A nanobody against a SWIM-type domain-containing protein

The starting design is a 121-residue nanobody that rests all three of its binding loops, CDR1 to CDR3, against a patch of helices and loops on a SWIM-type domain-containing protein from Diversispora. The structures and binding effects described here may be plausible, but all are computed rather than measured.

Target: MNNFQSDNGEGSSSVLGKRKADKRGPSNTESKRKKAKNKNEPEKRAARIIKTCNKENKKRIERALTEFLHLVGFKEINPTHQEYSVLGPTGHVYTAVISSTVSCSCPDFSLGFHCKHLFFVFLKVLKINSNCYLTYQKALITPELRFIFKKSSKIVLPTEKEIEKLMAIASIKRKPIDGNCSVCMEPLNNGQKLIWCQSGCGNNIHQDCFSEWTTQKVTCVYCRTEWKNRM

Starting nanobody: QVQLQESGGGLVQAGGSLRLSCTYSGQSSIYYADGWFRQAPGKERETVATIVDFDGKTQYADAVKGRFTISRDNAKDTVYLEMNSLKPEDTAVYYCASAGNPDSRPGDYNWGQGTQVTVSS

Modelled complex:
Amino acid sequence: MNNFQSDNGEGSSSVLGKRKADKRGPSNTESKRKKAKNKNEPEKRAARIIKTCNKENKKRIERALTEFLHLVGFKEINPTHQEYSVLGPTGHVYTAVISSTVSCSCPDFSLGFHCKHLFFVFLKVLKINSNCYLTYQKALITPELRFIFKKSSKIVLPTEKEIEKLMAIASIKRKPIDGNCSVCMEPLNNGQKLIWCQSGCGNNIHQDCFSEWTTQKVTCVYCRTEWKNRM
Amino acid sequence: QVQLQESGGGLVQAGGSLRLSCTYSGQSSIYYADGWFRQAPGKERETVATIVDFDGKTQYADAVKGRFTISRDNAKDTVYLEMNSLKPEDTAVYYCASAGNPDSRPGDYNWGQGTQVTVSS
């Protein structure tokens, strides 16, 4: 099920050679190229507006408001581009980006989801109301970005000591990665992908072994707690 | 949960002025749009003025154009309605409300409690 082959064959980036532009000089057809610069035209959004917040995103909003999520870093790259370091329940820190498009370095975003880390930034860091349509857009325009970033001047980061305390809390909830997976009896640290019980005992399990366990019920292998925090 | 609180209502003579304020409390005040609405006794609630939060674009009812001004102060999380040249027909309970997106309907707005404005002749 997790058999996406790592692409070790990408050694053929076929365009490593950079083409130099040939300078033939314009031949008198300049009118079409001059029309691209019109400052009065409305800014085009990089993705289609999403009119409603679907049911899955409402669940992610609720998780963003209630789960162990903390802002641990912040960078303003330019007036329409900000980056946020978000500590999550797994003890990992992911980078959420809000700009003309939004993104996050977390696995859920790479699978195509509007992840809870993005919702956390919109709702808890930027203080946007959960009913506001901006919270679930894939793309934002300059007036919207300028408006929501006015609140970022009030961002107060934890101190280094506070961050260490938050990291320790996250680590305590997740058990150390040692010993064997209870399903396959192989070492947890054998190169396979891991997931862990966030709602209950904090024990680790191989992702594939969890998938085999959960064909009937979505519960933790160790503590039998319902697996509610899988996203 | 965001709560809205109107203030600044009261009794004023015709031709006078009032400034209504709508203050947000709670977690967040950023929405798509804010507005002022009014309801006179025995009448349906009507839109008075609206403002789109991110670009400041406004709209006004014909009856108040040129006399009323809606504005937003993001630093104070407050929406204002400046009411000038008041007339007895402006007498109503005034409400502020916020909408989360362009397609929101009045039932989905976040409404304030209302403040009475009475204009005497």
């Amino acid at each position: 099920m997790n058999n996406f082959q790592s692409d070790n064959g990408e050694g053929s980036s076929s365009v490593l050679g950079k083409r130099k532009a040939d300078k033939r000089g314009p031949s008198n057809t300049e009118s079409k190229r001059k029309k691209a610069k019109n400052k009065n035209e409305p800014e085009k959004r990089a993705a289609r507006i999403i009119k409603t917040c679907n049911k899955e995103n409402k669940k992610r909003i609720e998780r963003a408001l209630t789960e162990f999520l903390h802002l641990v870093g912040f960078k303003e790259i330019n007036p329409t581009h900000q980056e946020y370091s978000v500590l999550g329940p797994t003890g990992h820190v992911y980078t959420a980006v809000i700009s003309s498009t939004v993104s996050c370095s977390c696995p859920d975003f790479s699978l195509g989801f509007h992840c809870k880390h993005l919702f956390f930034v919109f709702l808890k860091v930027l203080k946007i109301n959960s009913n506001c349509y901006l919270t679930y857009q894939k793309a934002l325009i300059t007036p919207e970005l300028r408006f929501i970033f006015k609140k970022s001047s009030k961002i107060v980061l934890p101190t280094e000591k506070e961050i260490e305390k938050l990291m320790a809390i996250a680590s305590i909830k997740r058990k150390p990665i040692d010993g064997n997976c209870s399903v396959c009896m192989e070492p947890l640290n054998n190169g396979q992908k891991l997931i862990w019980c966030q709602s209950g005992c904090g024990n680790n399990i191989h992702q594939d072994c969890f998938s085999e366990w959960t064909t009937q019920k979505v519960t933790c292998v160790y503590c039998r707690t319902e697996w509610k925090n899988r996203m | 949960q965001v709560q809205l609180q109107e203030s600044g209502g009261g009794l004023v003579q015709a031709g006078g002025s009032l400034r209504l304020s709508c203050t947000y409390s709670g977690q967040s005040s950023i929405y798509y749009a804010d507005g002022w609405f009014r309801q006179a006794p025995g009448k349906e609630r009507e839109t008075v003025a609206t403002i789109v939060d991110f670009d400041g674009k406004t709209q006004y009812a014909d009856a108040v154009k040129g006399r009323f001004t809606i504005s937003r102060d993001n630093a104070k999380d407050t929406v204002y309605l400046e009411m000038n040249s008041l007339k007895p027909e402006d007498t109503a309970v005034y409400y502020c409300a916020s909408a989360g997106n362009p397609d929101s309907r009045p039932g989905d707005y976040n409404w304030g409690q209302g403040t009475q404005v009475t204009v005497s002749s």

Residues are numbered sequentially along each chain, not by an antibody scheme. CDR1 lies along the target loop from Lys127 to Asn129, CDR2 meets the helix carrying target Phe147, and CDR3 sits against target Tyr133. Salt bridges join binder Asp77 to target Lys151 and binder Asp103 to target Lys51. Each round changes the running best, initially this design, and only improvements are carried forward.

Binder Ile30 nestles against target Ile128, Phe147 and Lys151, while binder Asn101 touches target Tyr133. If I30V/N101Y were the only difference from the running best, would binding remain the same? No, it is predicted to fall sharply. The variant has no reliable placement on the target. Valine may leave a gap in the hydrophobic packing, or tyrosine may crowd CDR3, but the two effects cannot be separated.

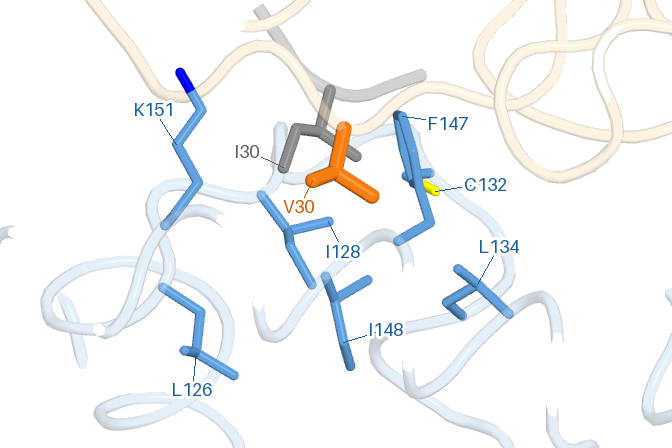
I30V near target Ile128, Phe147 and Lys151, with the old side chain gray, the new one orange and target residues blue. The close-ups each come from a single predicted structure, whose polar contacts are dashed; the description keeps to bonds found in a majority of the models.

Binder Ser28 hydrogen-bonds to the backbone of target Lys127 and touches Asn129. Would S28V tighten or loosen the grip on the target? Loosen it, according to the prediction, and the way the binder docks becomes uncertain. A branched side chain may be awkward so close to the target's backbone.

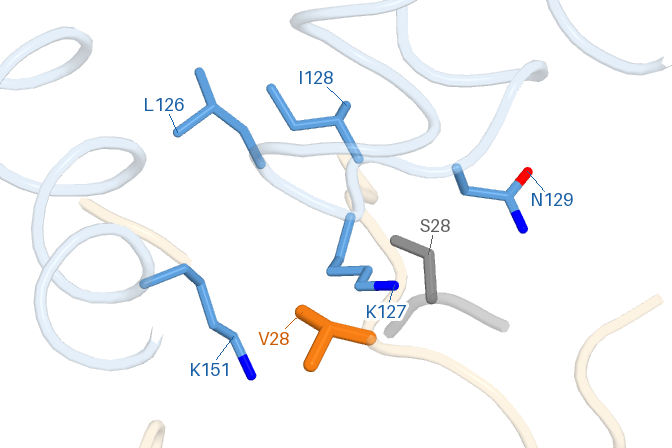
S28V beside target Lys127, Ile128 and Asn129.

Besides its side-chain packing, binder Ile30 makes a backbone hydrogen bond with target Asn129. Is there any binding benefit from I30S? None, and the predicted loss is large. No convincing complex emerges. Small, polar serine probably cannot cover the greasy surface between target Ile128 and Phe147.

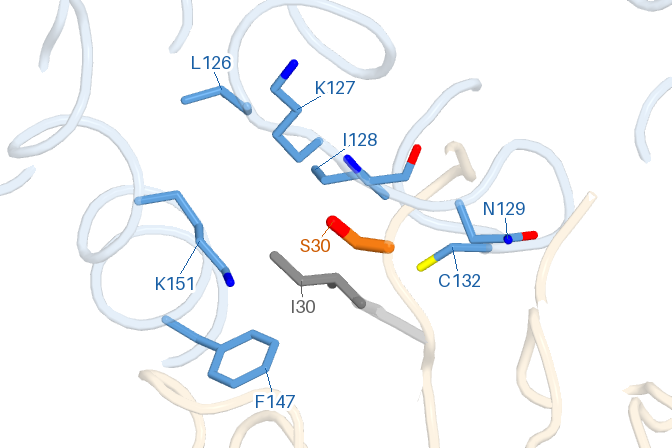
I30S among target Ile128, Asn129, Phe147 and Lys151.

In CDR3, binder Gly100 bonds backbone to backbone with target Tyr133. After G100A, does the nanobody bind more or less avidly? Far less avidly, the prediction suggests. Its position on the target is no longer well defined. The added methyl group may disturb the loop, though there are no contacts to confirm that.

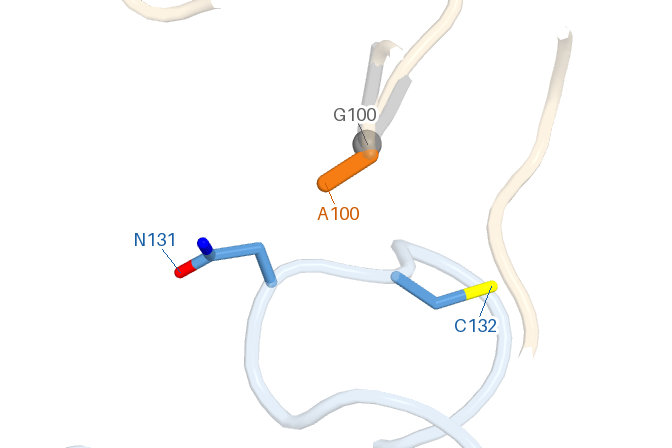
G100A next to target Asn131 and Cys132.

Binder Tyr31 hydrogen-bonds to target Asn129, and binder Asp53, in CDR2, lies against target Phe147. With Y31F/D53L as the only difference, would binding remain the same? No, it is predicted to increase, and both replacements enter the running best.

Phe31 still touches target Asn129 without the hydrogen bond, and Leu53 rests on Phe147. The binder also shifts, bringing its Phe54 onto target Tyr133 and its Phe37 and Thr47 to target Asn3. Leucine should suit an aromatic ring better than a charged aspartate does, but neither replacement is tested alone, so the credit belongs to the pair.

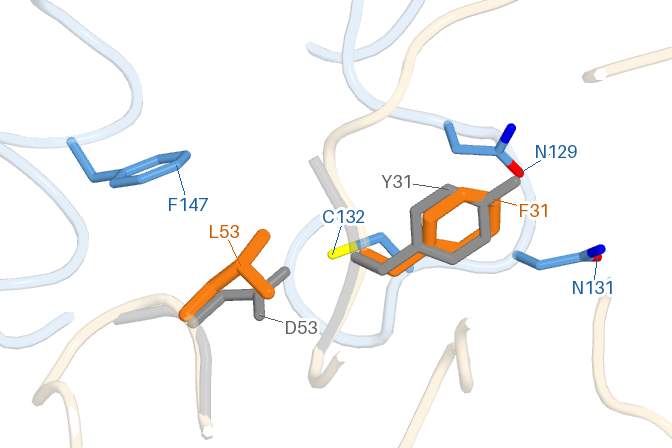
Y31F/D53L with target Asn129, Asn131, Cys132 and Phe147.

Binder Gly100 still holds target Tyr133 through its backbone. Would G100W tighten or loosen the grip? Likely neither, by the prediction, so glycine stays. Tryptophan gives up that bond and lies across target Asn129, Asn131 and Cys132, while a shift costs binder Ser28 hydrogen bonds to the target loop. The large ring may repay the disturbance with new packing, as alanine could not, although the two were tried in different backgrounds.

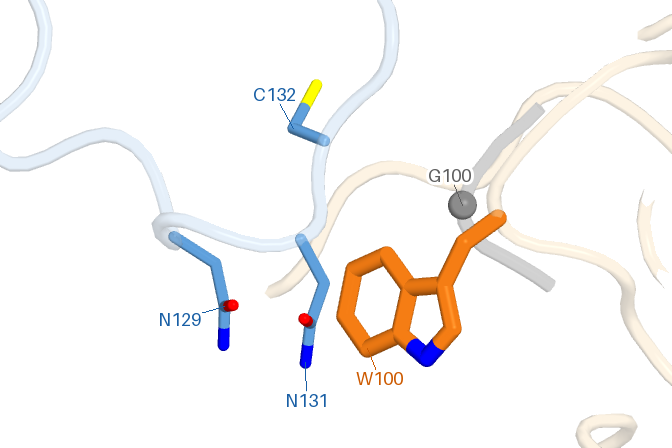
G100W alongside target Asn129, Asn131 and Cys132.

Binder Lys57, in CDR2, has no lasting contact with the target. After K57I, is binding more or less avid? Less avid, it seems from the modelling. Ile57 only grazes target Arg19, and the binder moves, picking up target Leu16 and Gly17 while giving up contacts with Asn3, Phe4 and Ile128. These exchanges do not clearly explain the decline.

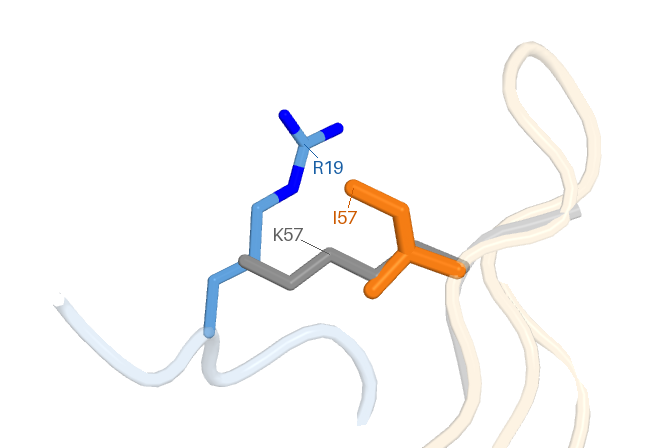
K57I near target Arg19.

Binder Ser28 now hydrogen-bonds to the backbones of target Lys127 and Asn129, and binder Phe54 lies against target Tyr133, Leu134, Glu144 and Phe147. Does S28R/F54Q bring any binding benefit? None: it is a severe predicted liability, with no dependable docking arrangement. Arginine may be too bulky for the loop, and glutamine would lose aromatic packing, so either or both could be responsible.

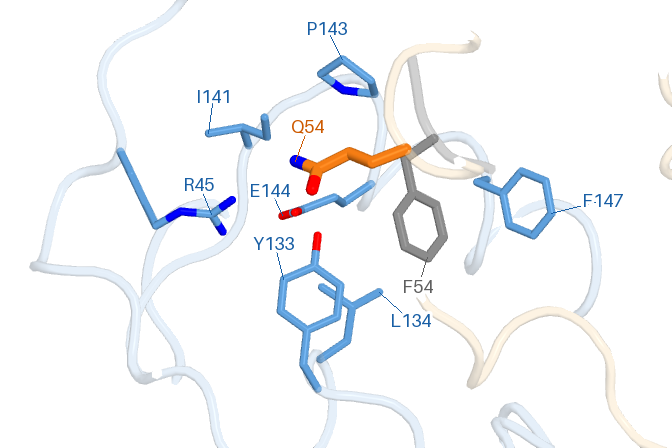
F54Q among target Tyr133, Leu134, Glu144 and Phe147.

Threonine retains the hydroxyl that binder Ser28 offers to target Lys127 and Asn129, and adds a methyl group. If S28T were the only change, would binding stay the same? No, it is expected to decrease. Thr28 makes no stable contact, and binder Ile30 loses its hold on target Ile128, Asn129 and Lys151. As with valine, branching seems to be the trouble, and keeping a hydroxyl does not rescue it.

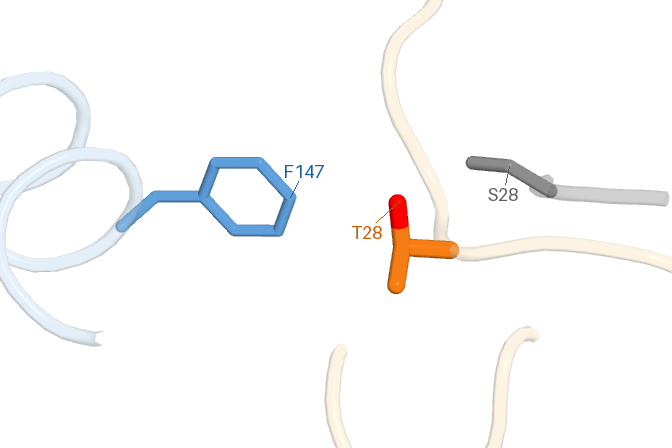
S28T with target Phe147.

Binder Asn101 leans on target Tyr133 from CDR3. Is there any benefit from N101S? Yes, a predicted gain in binding, and it joins the running best. Ser101 touches the same tyrosine, while binder Phe54 loses its contact with that ring. A smaller polar side chain may fit more comfortably, but the contacts alone do not account for the gain.

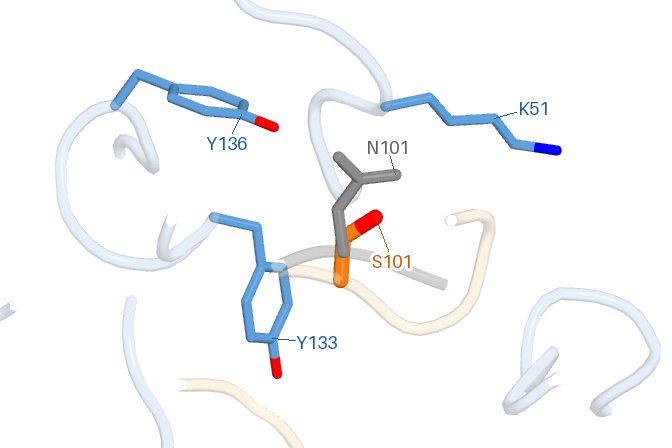
N101S near target Lys51, Tyr133 and Tyr136.

Next door, binder Pro102 also rests on target Tyr133. After P102H, does the nanobody bind more or less avidly? Much less avidly in the prediction. His102 meets target Pro143 instead, and the shifted binder loses the hydrogen bonds between its Ser28 and target Asn129. A change in CDR3 thus appears able to unseat CDR1.

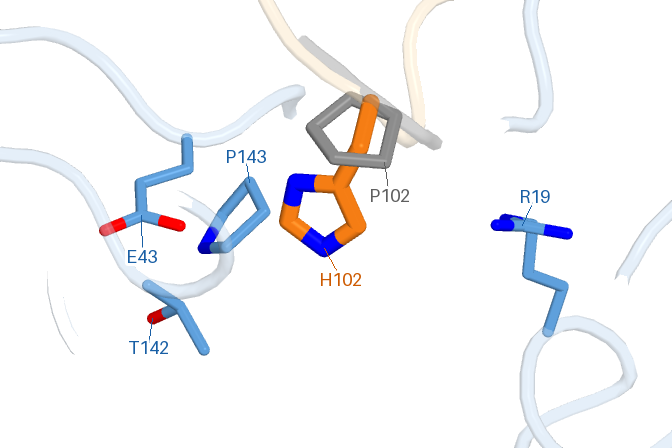
P102H with target Arg19, Glu43, Thr142 and Pro143.

Binder Ser29 sits within CDR1 but does not consistently touch the target. Would S29L tighten or loosen the grip? Loosen it greatly, as modelled. Leu29 finds no steady partner either, and the nanobody docks in a different way. Direct contacts offer no explanation; serine may help the loop keep its shape.

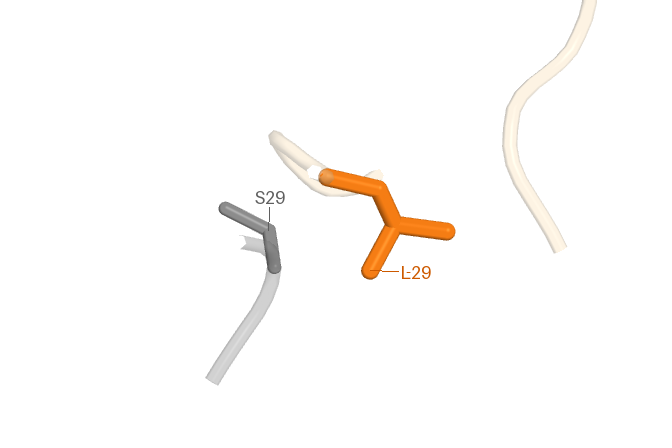
S29L, with no target residue close enough to be drawn.

An aromatic ring is another option at binder Pro102, against target Tyr133. Is there any binding benefit from P102F? No predicted benefit and no harm, so proline stays. Phe102 reaches target Ile49, binder Ile30 adds target Ile148, and binder Phe54 regains Tyr133, while binder Ser28 loses hydrogen bonds. The added hydrophobic packing may offset a cost that histidine left unpaid.

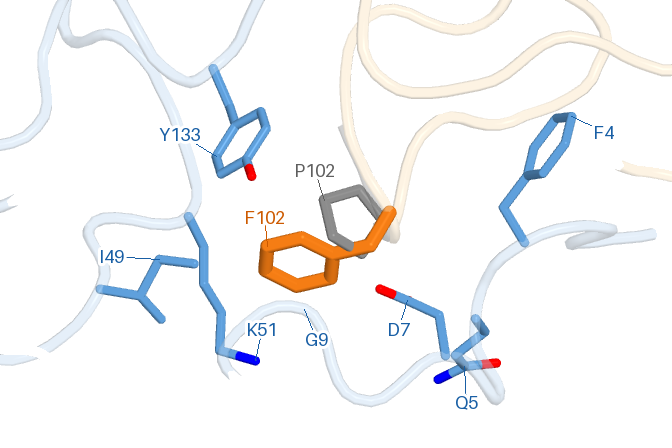
P102F near target Ile49, Lys51 and Tyr133.

Binder Ile30, set against target Ile128, Phe147 and Lys151, differs from leucine only in where it branches. Would I30L tighten or loosen the grip? Loosen it, by a wide predicted margin. Leu30 keeps only target Phe147, the backbone bond to Asn129 disappears, and binder Ser28 loses contacts too. This site seems to need a particular shape as well as a hydrophobic side chain.

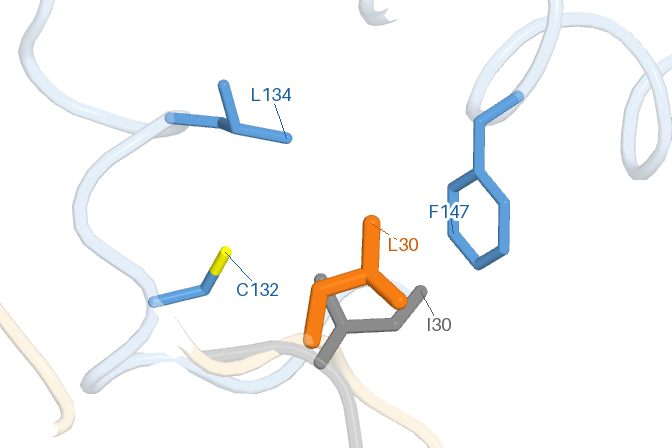
I30L beside target Cys132, Leu134 and Phe147.

Binder Ser28 touches target Ile128 and bonds through its hydroxyl to Lys127 and Asn129. Is there any benefit from S28G, which removes the side chain? Yes, binding is predicted to improve, and this becomes the running best.

Gly28 keeps a backbone hydrogen bond to target Asn129. As the binder resettles, its Gln27 hydrogen-bonds to target Ser130 and its Ser29 pairs backbones with target Lys127, though contacts with target Phe4 are lost. Glycine's small size and flexibility probably let CDR1 lie more snugly along the target loop, which would also fit the setbacks with valine and threonine.

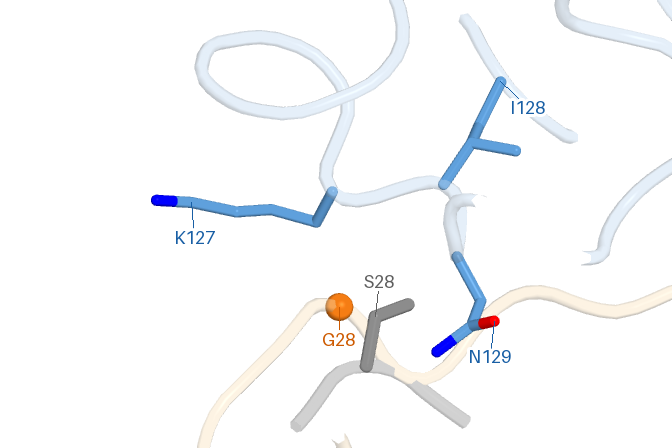
S28G alongside target Lys127, Ile128 and Asn129.

Binder Gly28 meets target Asn129 through its backbone alone. After G28Y, is binding more or less avid? Less avid, the prediction suggests. Tyr28 keeps that bond and lies against target Lys127 and Asn129, but binder Gln27 lets go of target Ser130, and binder Ile30 loses a backbone bond to target Lys127. The ring's packing seems a poor trade for a closely fitted loop.

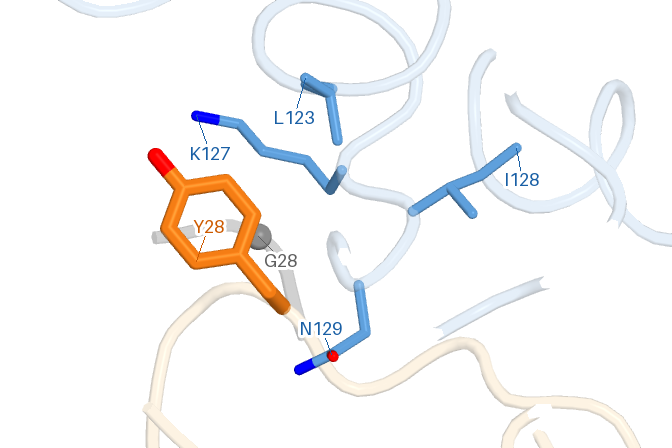
G28Y with target Leu123, Lys127, Ile128 and Asn129.

Binder Ile30 now pairs backbones with target Lys127 and Asn129 while touching Ile128, Phe147 and Lys151, and binder Leu53 shares Phe147. If I30L/L53I were the only difference, would binding remain the same? No, it is predicted to drop steeply. Ile53 still touches target Phe147, but Leu30 loses Lys127 and Lys151, and binder Gln27 parts from target Ser130. Since I30L alone was damaging earlier, it is the likelier cause, and the effect of L53I remains unknown.

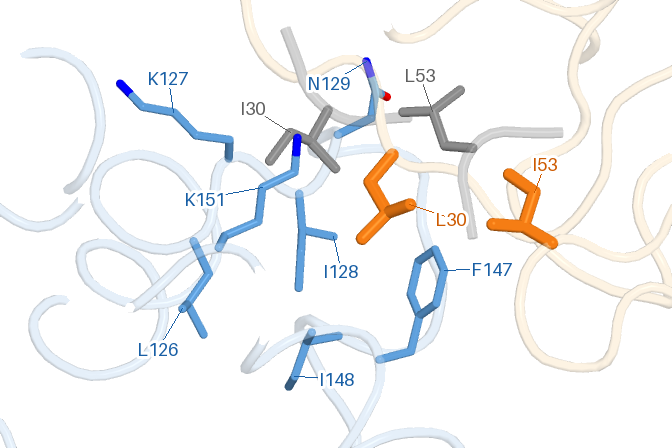
I30L/L53I among target Lys127, Ile128, Phe147 and Lys151.

The best design overall carries S28G/Y31F/D53L/N101S. It is predicted to bind far better than the start, with a confidently modelled interface.

Final nanobody: QVQLQESGGGLVQAGGSLRLSCTYSGQGSIFYADGWFRQAPGKERETVATIVLFDGKTQYADAVKGRFTISRDNAKDTVYLEMNSLKPEDTAVYYCASAGSPDSRPGDYNWGQGTQVTVSS

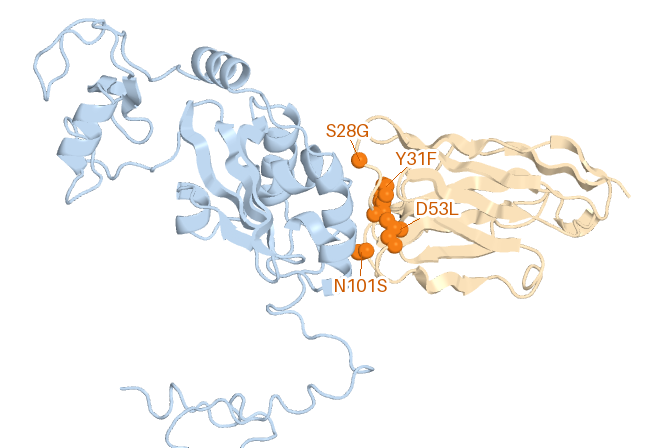
The whole final complex, with the target pale blue, the binder pale orange and side chains that differ from the start as orange spheres.

The predictions favor a binder whose CDR1 hugs the target loop from Lys127 to Ser130, largely through backbone hydrogen bonds. That calls for glycine at binder position 28 and isoleucine at 30, fitted against target Ile128, Phe147 and Lys151. Hydrophobic Leu53 and aromatic Phe54 on the binder cover target Phe147, while binder Phe31, favored together with Leu53, rests on target Asn129. In CDR3, compact Gly100, Ser101 and Pro102 hold target Tyr133. The salt bridges from binder Asp77 and Asp103 persist, though their worth is untested.

The predictions argue against branched or bulky side chains at binder position 28, serine or even leucine at 30, leucine at 29, isoleucine at 57, alanine at 100 and histidine at 102. Tryptophan at 100 and phenylalanine at 102 only break even. On this target, new contacts are expected to be worth little if they cost CDR1 its close fit.